# Fitting a nanobody to a phage head closure protein

How does a binder grip a surface that mixes nonpolar side chains, charges and exposed backbone? On this phage head closure protein from the Bacillus subtilis group, the site combines strand residues R12, H17 and V32 through V37 with loop residues P70, V71, Q72 and M77. Covering its nonpolar parts can be favorable, but polar groups buried along the way need partners.

The target sequence is: MPITKTGDLNQRISFNHVKTTTVNGIPKKTLVKVATVWSAVLKQNLKDRINNIGEGVSDKITFVVRNKLPVQITNEMTISHKGVNYEIMGIEPDTVHNEWKTIICEVIK

The starting nanobody is: QVQLVETGGGLVQPGGSLRLSCTASGFTVSDFAMTWYRQAPGKQRELVAVIEADGGRRNYTDSVRGRFTISRDNTKNMVYLQMNSLKPEDTAVYYCNVLLGISWGQGTQVTVSS

Predicted complex (target, then binder):
Amino acid sequence: MPITKTGDLNQRISFNHVKTTTVNGIPKKTLVKVATVWSAVLKQNLKDRINNIGEGVSDKITFVVRNKLPVQITNEMTISHKGVNYEIMGIEPDTVHNEWKTIICEVIK
Amino acid sequence: QVQLVETGGGLVQPGGSLRLSCTASGFTVSDFAMTWYRQAPGKQRELVAVIEADGGRRNYTDSVRGRFTISRDNTKNMVYLQMNSLKPEDTAVYYCNVLLGISWGQGTQVTVSS
Repeated sequence: MPITKTGDLNQRISFNHVKTTTVNGIPKKTLVKVATVWSAVLKQNLKDRINNIGEGVSDKITFVVRNKLPVQITNEMTISHKGVNYEIMGIEPDTVHNEWKTIICEVIK
Repeated sequence: QVQLVETGGGLVQPGGSLRLSCTASGFTVSDFAMTWYRQAPGKQRELVAVIEADGGRRNYTDSVRGRFTISRDNTKNMVYLQMNSLKPEDTAVYYCNVLLGISWGQGTQVTVSS
């Protein structure tokens, strides 16, 4: 379902940046929360899940955010939503209307 | 339209204090990690302080830790840098921005001199 208005963005998601620091020659990874924004969350319904049996599609989620943000969202970031962390698989800008940014994600185990 | 306006700079003696302000428009500062950078003449811009989106966890470069405090006022959409125990090496133009941000303001000059 395409996003048609701002009110459709009714979920909060957070973008995180992975920062690597070195302590006594040992690398340490930490997450820095870069942004928290409004998003639409698009999951497959039960009917769509049945049609895709045998694929990892049930672990995929799509987030839709406003295209204009003061920060550039990159594939190296992660997304947190309701305590679940997601790896960004792809970012698809709205080239037709330049209003929305679609972010395709998978759950991080 | 994303805009950042830095104010509060000036001339101060070593050991003095200044409070820098950053007025943001076009976005809500609490939704983004906010930063202060500084640039001394002939040097590259360096990160000074970060306050994370939500939660407000803060971090600082080693040379200012314990002397500088980043904060924000979400009701005014402003970010601050409280600078205490200022040293001549803190002399620079100071800029605020979103962490990994693409827009810059004009900055505010801080000069620490006896």

Numbering is sequential along each chain, rather than by an antibody scheme. All structures and binding outcomes here are computed predictions, not measurements. Each step modifies the baseline, meaning the best design so far, and is compared with it.

## 1. What do L100F and G101N do together?

This CDR3 pair is predicted to weaken binding greatly. In the baseline, binder L100 rests against target H17, and G101 grazes target P70. The variant has no reliable pose. Either the larger ring or the loss of glycine's flexibility could be responsible.

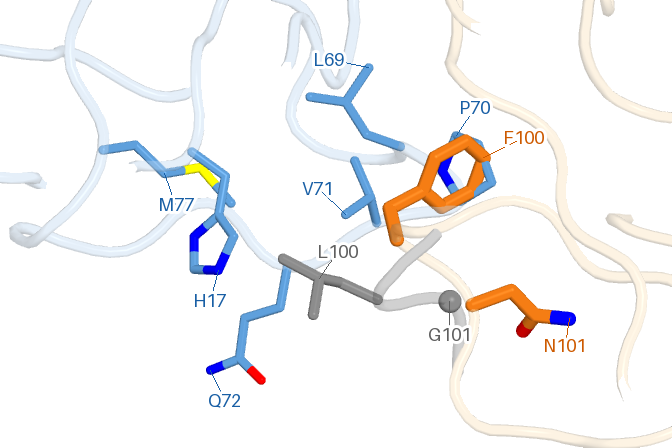
L100F and G101N, overlaid on the baseline pose near target H17 and P70, with old side chains gray, new ones orange and target residues blue. The close-ups each come from a single predicted structure, whose polar contacts are dashed; a bond that most other predictions lack is treated as absent in the text.

## 2. How does V98K fare?

A large drop in affinity is expected. Binder V98, in CDR3, lies against target P70. Lysine leaves the placement uncertain, plausibly because it brings a long, charged chain to a nonpolar contact.

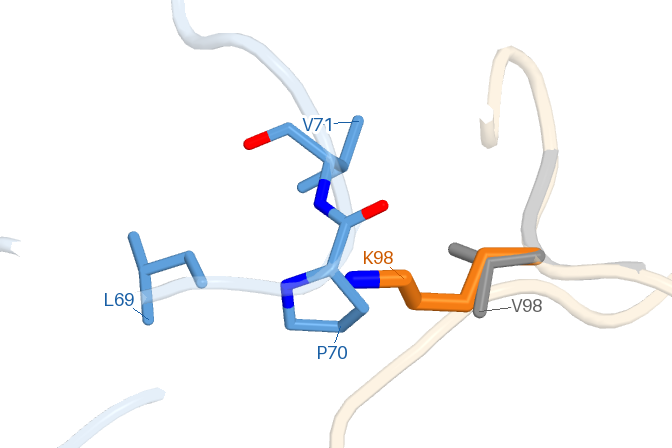
V98K on the baseline pose, beside target L69, P70 and V71.

## 3. What follows from D31I?

This CDR1 replacement is predicted to weaken binding sharply. Binder D31 forms a salt bridge with target R12 and a backbone hydrogen bond with target T36. Isoleucine cannot pair with arginine's charge, which may be why no convincing complex emerges.

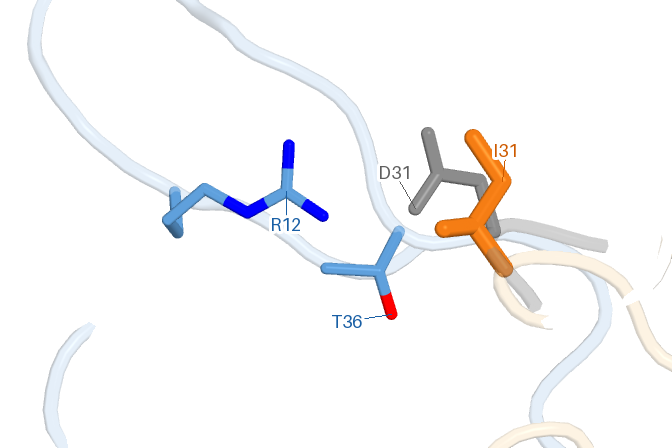
D31I with target R12 and T36.

## 4. What happens with E52S?

Affinity is expected to fall steeply. Binder E52, in CDR2, lies along target V32 and hydrogen-bonds to the backbone of target K33. Serine, which gives no dependable pose, is probably too short to do the same.

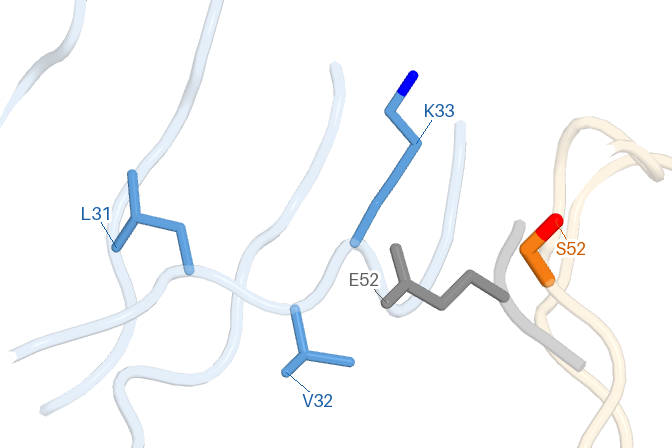
E52S near target L31, V32 and K33.

## 5. What if F32Y accompanies E52S?

The pair is predicted to weaken binding severely, and the pose is unresolved. Binder F32, in CDR1, normally contacts target A35, V37, P70 and V71. Since E52S does comparable harm alone, this says little about tyrosine except that it offers no rescue.

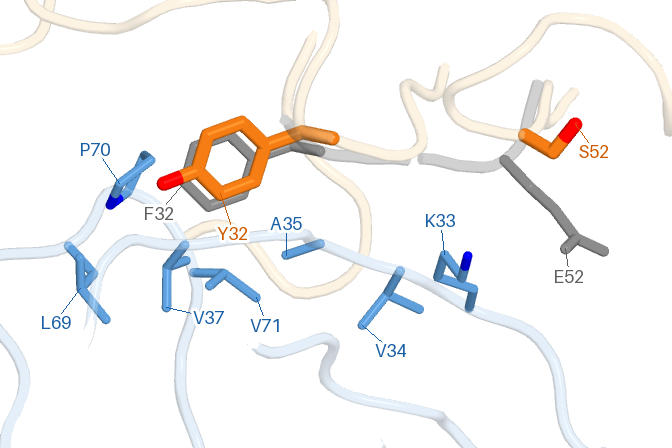
F32Y and E52S near target K33, A35, V37, P70 and V71.

## 6. What is the effect of E52W?

Tryptophan is expected to reduce affinity greatly, and it yields no trustworthy placement. Its ring could cover target V32 in principle, but lacks glutamate's flexibility and carboxylate. With both a smaller and a larger residue faring poorly, the fit here looks specific.

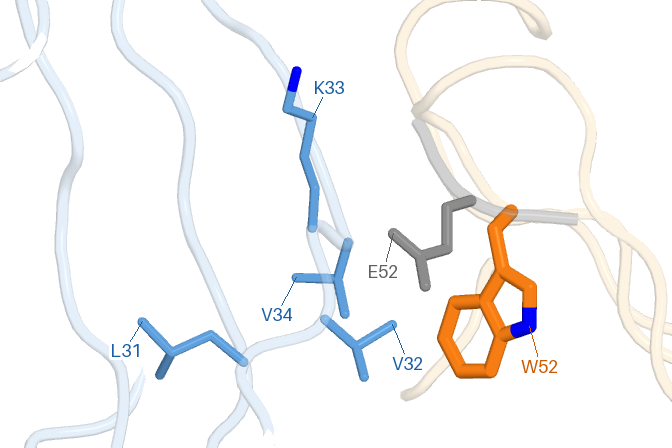
E52W alongside target L31 through V34.

## 7. What does L100F do alone?

It is predicted to strengthen binding, and joins the baseline. Where leucine contacts target H17, phenylalanine also reaches target V34 and M77, and its backbone hydrogen-bonds with that of target Q72. Binder V98 gains contact with target V71 too. The broad ring seems to fill the space between strands and loop better, which points to G101N as the liability in step 1.

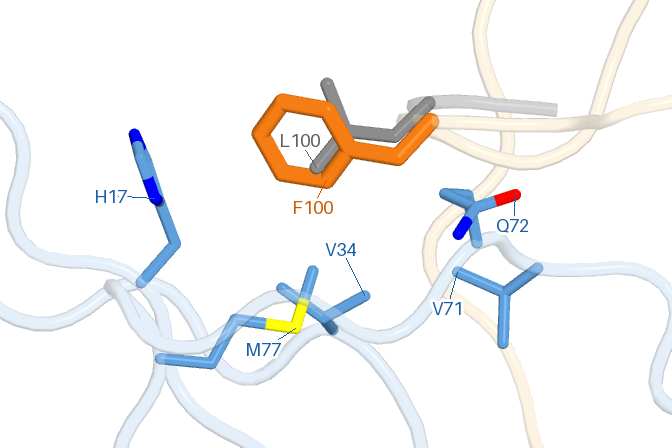
L100F among target H17, V34, V71, Q72 and M77.

## 8. How do G101N and I102D fare together?

These CDR3 replacements are expected to reduce affinity drastically. Binder G101 brushes target P70 and V71, while I102 makes a backbone hydrogen bond with P70 and leans on target Q72. The variant cannot be placed reliably. Asparagine is again suspect, though an added charge beside this loop may also hurt.

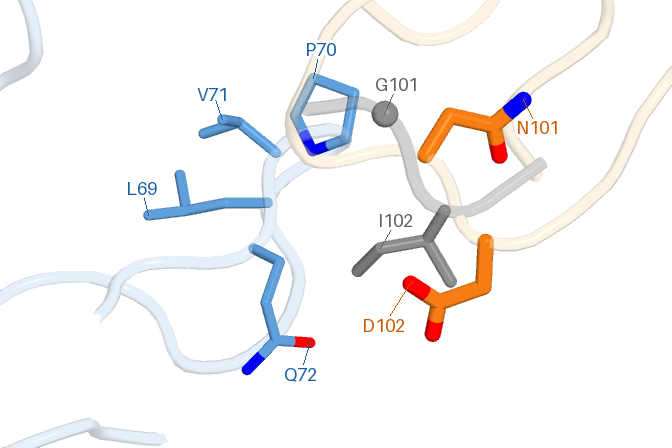
G101N and I102D on the baseline pose, beside target L69 through Q72.

## 9. What does E52S do with F100 in place?

Once more it is predicted to weaken binding greatly, with no settled pose. In this baseline, binder E52 keeps its contact with target V32 but not the hydrogen bond to K33. Losing that bond is therefore unlikely to be the whole explanation, and side-chain reach may matter.

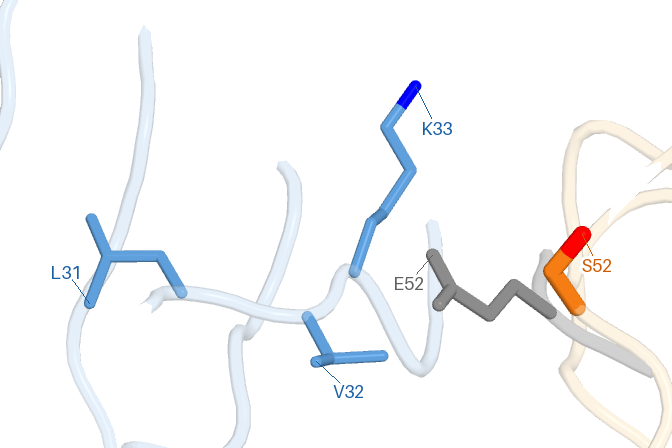
E52S beside target L31, V32 and K33.

## 10. What comes of F27P with F32L?

A major loss of affinity is expected from this CDR1 pair. Both binder rings touch target P70, and F32 also spans target A35, V37 and V71. The variant lacks a credible pose. Leucine offers less surface and proline may distort the loop, but their effects cannot be separated.

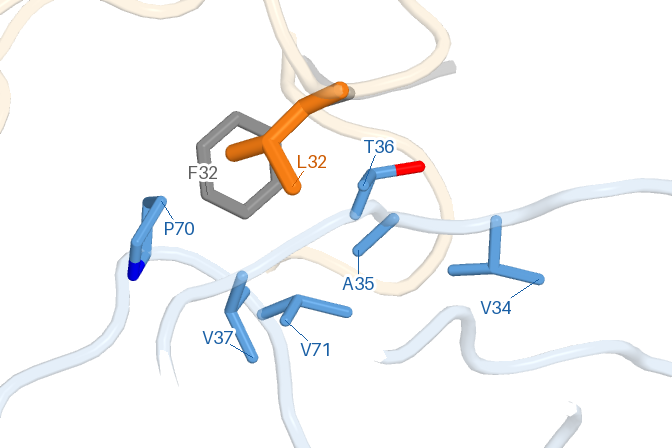
F32L on the baseline pose, near target A35, V37, P70 and V71.

## 11. How does F32Y fare alone?

Predicted binding is essentially unchanged, and the baseline keeps F32. Tyrosine retains the contacts with target A35, P70 and V71 but loses V37. The shared aromatic ring appears to do the work, with no net benefit from the hydroxyl.

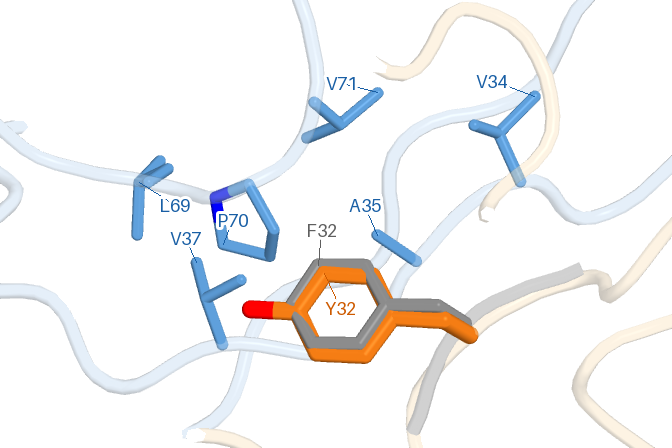
F32Y near target A35, V37, P70 and V71.

## 12. What do R57Y and F100R do together?

They are predicted to weaken binding substantially, leaving no clear pose. Binder R57, in CDR2, hydrogen-bonds to the backbone of target L31, and F100 sits against target H17, V34 and M77. A charge in that largely nonpolar space is a plausible cause, though neither replacement is isolated.

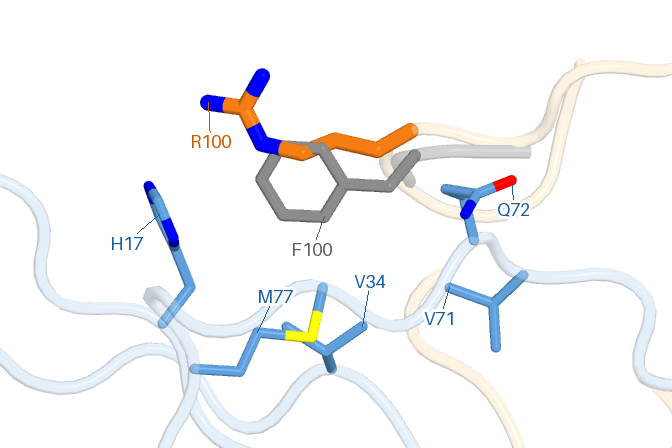
F100R on the baseline pose, among target H17, V34 and M77.

## 13. What is the effect of R57N?

Affinity is expected to stay about level, so R57 remains. The shorter asparagine gives up the hydrogen bond to target L31 and finds no lasting contact. That bond appears dispensable, which shifts suspicion in step 12 toward F100R.

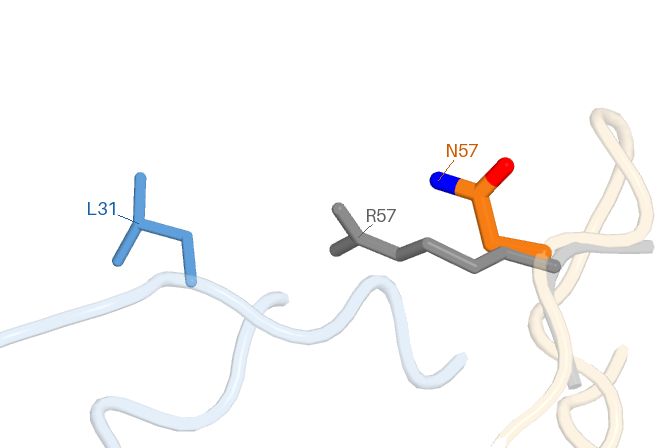
R57N near target L31.

## 14. What happens with R57G and F100G?

The two glycines are predicted to weaken binding greatly, and the placement becomes uncertain. Given step 13, losing the ring against target H17, V34 and M77 is the likelier cause, although extra flexibility in either binder loop could contribute.

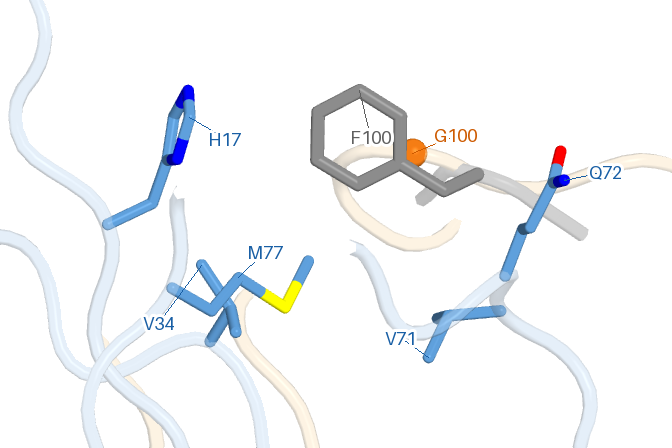
F100G among target H17, V34 and M77.

## 15. How does E52D compare?

It is expected to reduce affinity, though less than serine or tryptophan. Aspartate only skims target V32 and K33, and binder R57 loses its bond to target L31. Keeping the charge seems to preserve a pose, while glutamate's extra methylene apparently supplies the reach to V32.

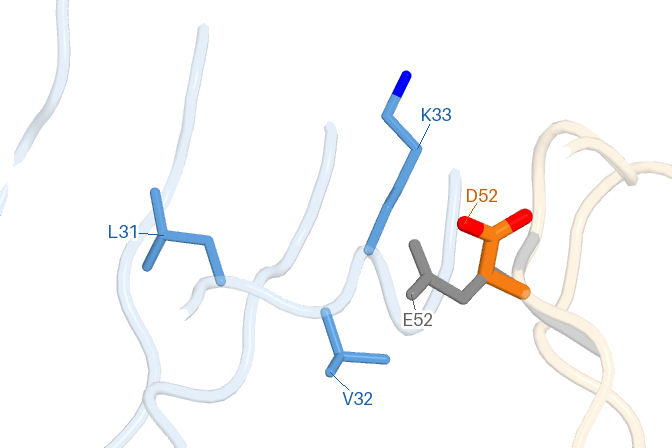
E52D near target L31, V32 and K33.

## 16. What follows from A53W with V98H?

Together they are predicted to weaken binding sharply. Binder A53, in CDR2, touches target K33 and shares a backbone hydrogen bond with it, while V98 meets target P70 and V71. No firm pose results. Crowding by tryptophan and the polarity of histidine are both possible causes.

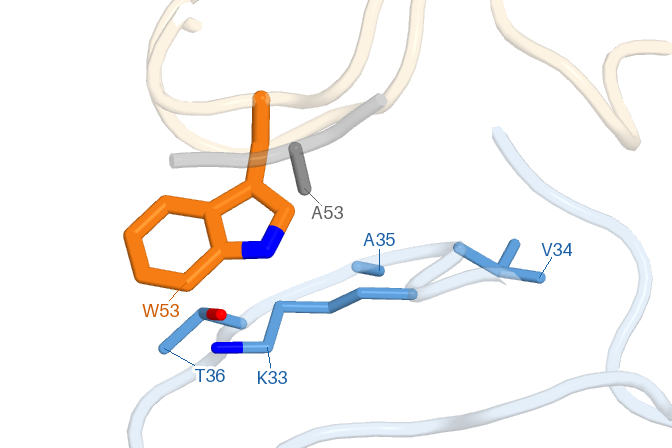
A53W on the baseline pose, beside target K33 through T36.

## 17. What do F27L and A53T do together?

Affinity is expected to decline. Binder L27 still touches target P70, and T53 still touches target K33 but lacks the backbone hydrogen bond. Binder F32 also loses target V37. Branched threonine may sit awkwardly against the strand, or leucine may support CDR1 less well.

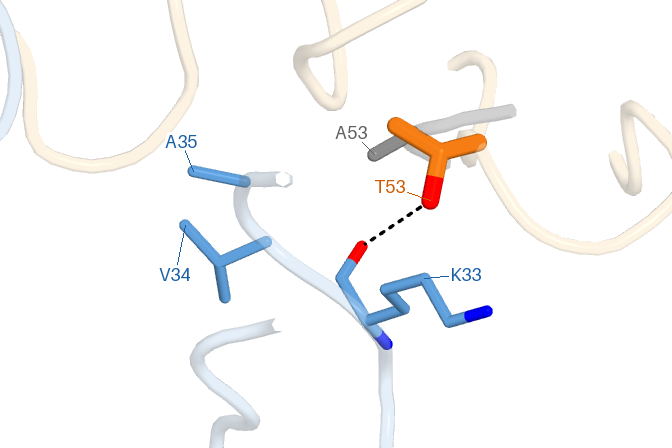
A53T near target K33, V34 and A35.

## 18. How do L99T and I102P fare together?

This CDR3 pair is predicted to strengthen binding, and both are kept. Binder L99 grazes target V32, V34 and V71, whereas T99 grazes only V71. Proline has no backbone NH, and P102 trades isoleucine's hydrogen bond to target P70 and packing on Q72 for light contact with P70 through Q72.

Elsewhere, binder A53 gains contact with target V34 but loses its backbone bond to K33. The salt bridge from binder D54 to target K33 disappears, as does the bond from binder R57 to target L31. These contacts do not explain the gain. Proline might stiffen CDR3 usefully, but neither replacement is tested alone.

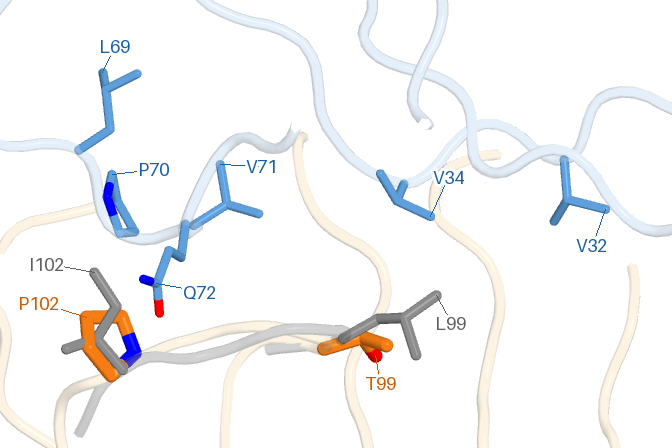
L99T and I102P near target V32, V34 and P70 through Q72.

## What this target wants from a binder

The best design carries L99T, L100F and I102P. It is predicted to bind far more strongly than the starting nanobody, with moderate confidence in the modelled interface.

Its sequence is: QVQLVETGGGLVQPGGSLRLSCTASGFTVSDFAMTWYRQAPGKQRELVAVIEADGGRRNYTDSVRGRFTISRDNTKNMVYLQMNSLKPEDTAVYYCNVTFGPSWGQGTQVTVSS

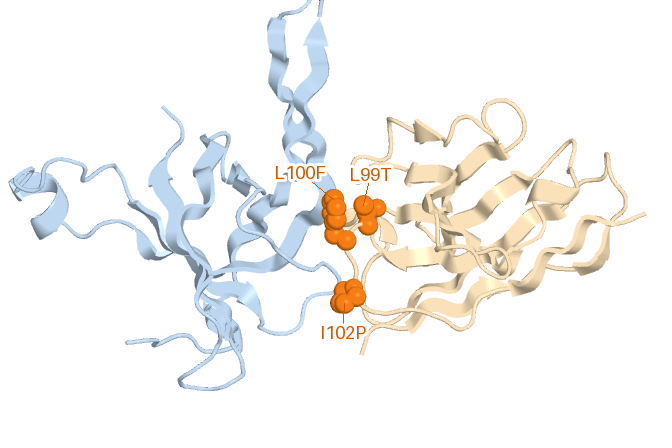
The final complex, with the target pale blue, the binder pale orange and side chains that differ from the start as orange spheres.

The predictions favor nonpolar cover for target P70 and its neighbors, supplied by binder V2, F27, V98 and an aromatic residue at 32, either phenylalanine or tyrosine. They also favor phenylalanine at binder position 100, against target H17, V34 and M77.

Along the target strand, binder D31 and A33 hydrogen-bond to the backbone of T36 and V34. The preferred side chains are aspartate at 31, paired with target R12, full-length glutamate at 52, against target V32, and probably a small residue at 53. Binder position 57 can do without its hydrogen bond, and T99 with P102 is favored as a pair.

The predictions argue against lysine at binder position 98, isoleucine at 31, and serine, aspartate or tryptophan at 52. With less certainty, because these come only in combinations, they also discourage asparagine at 101, arginine or glycine at 100, and added bulk at 53.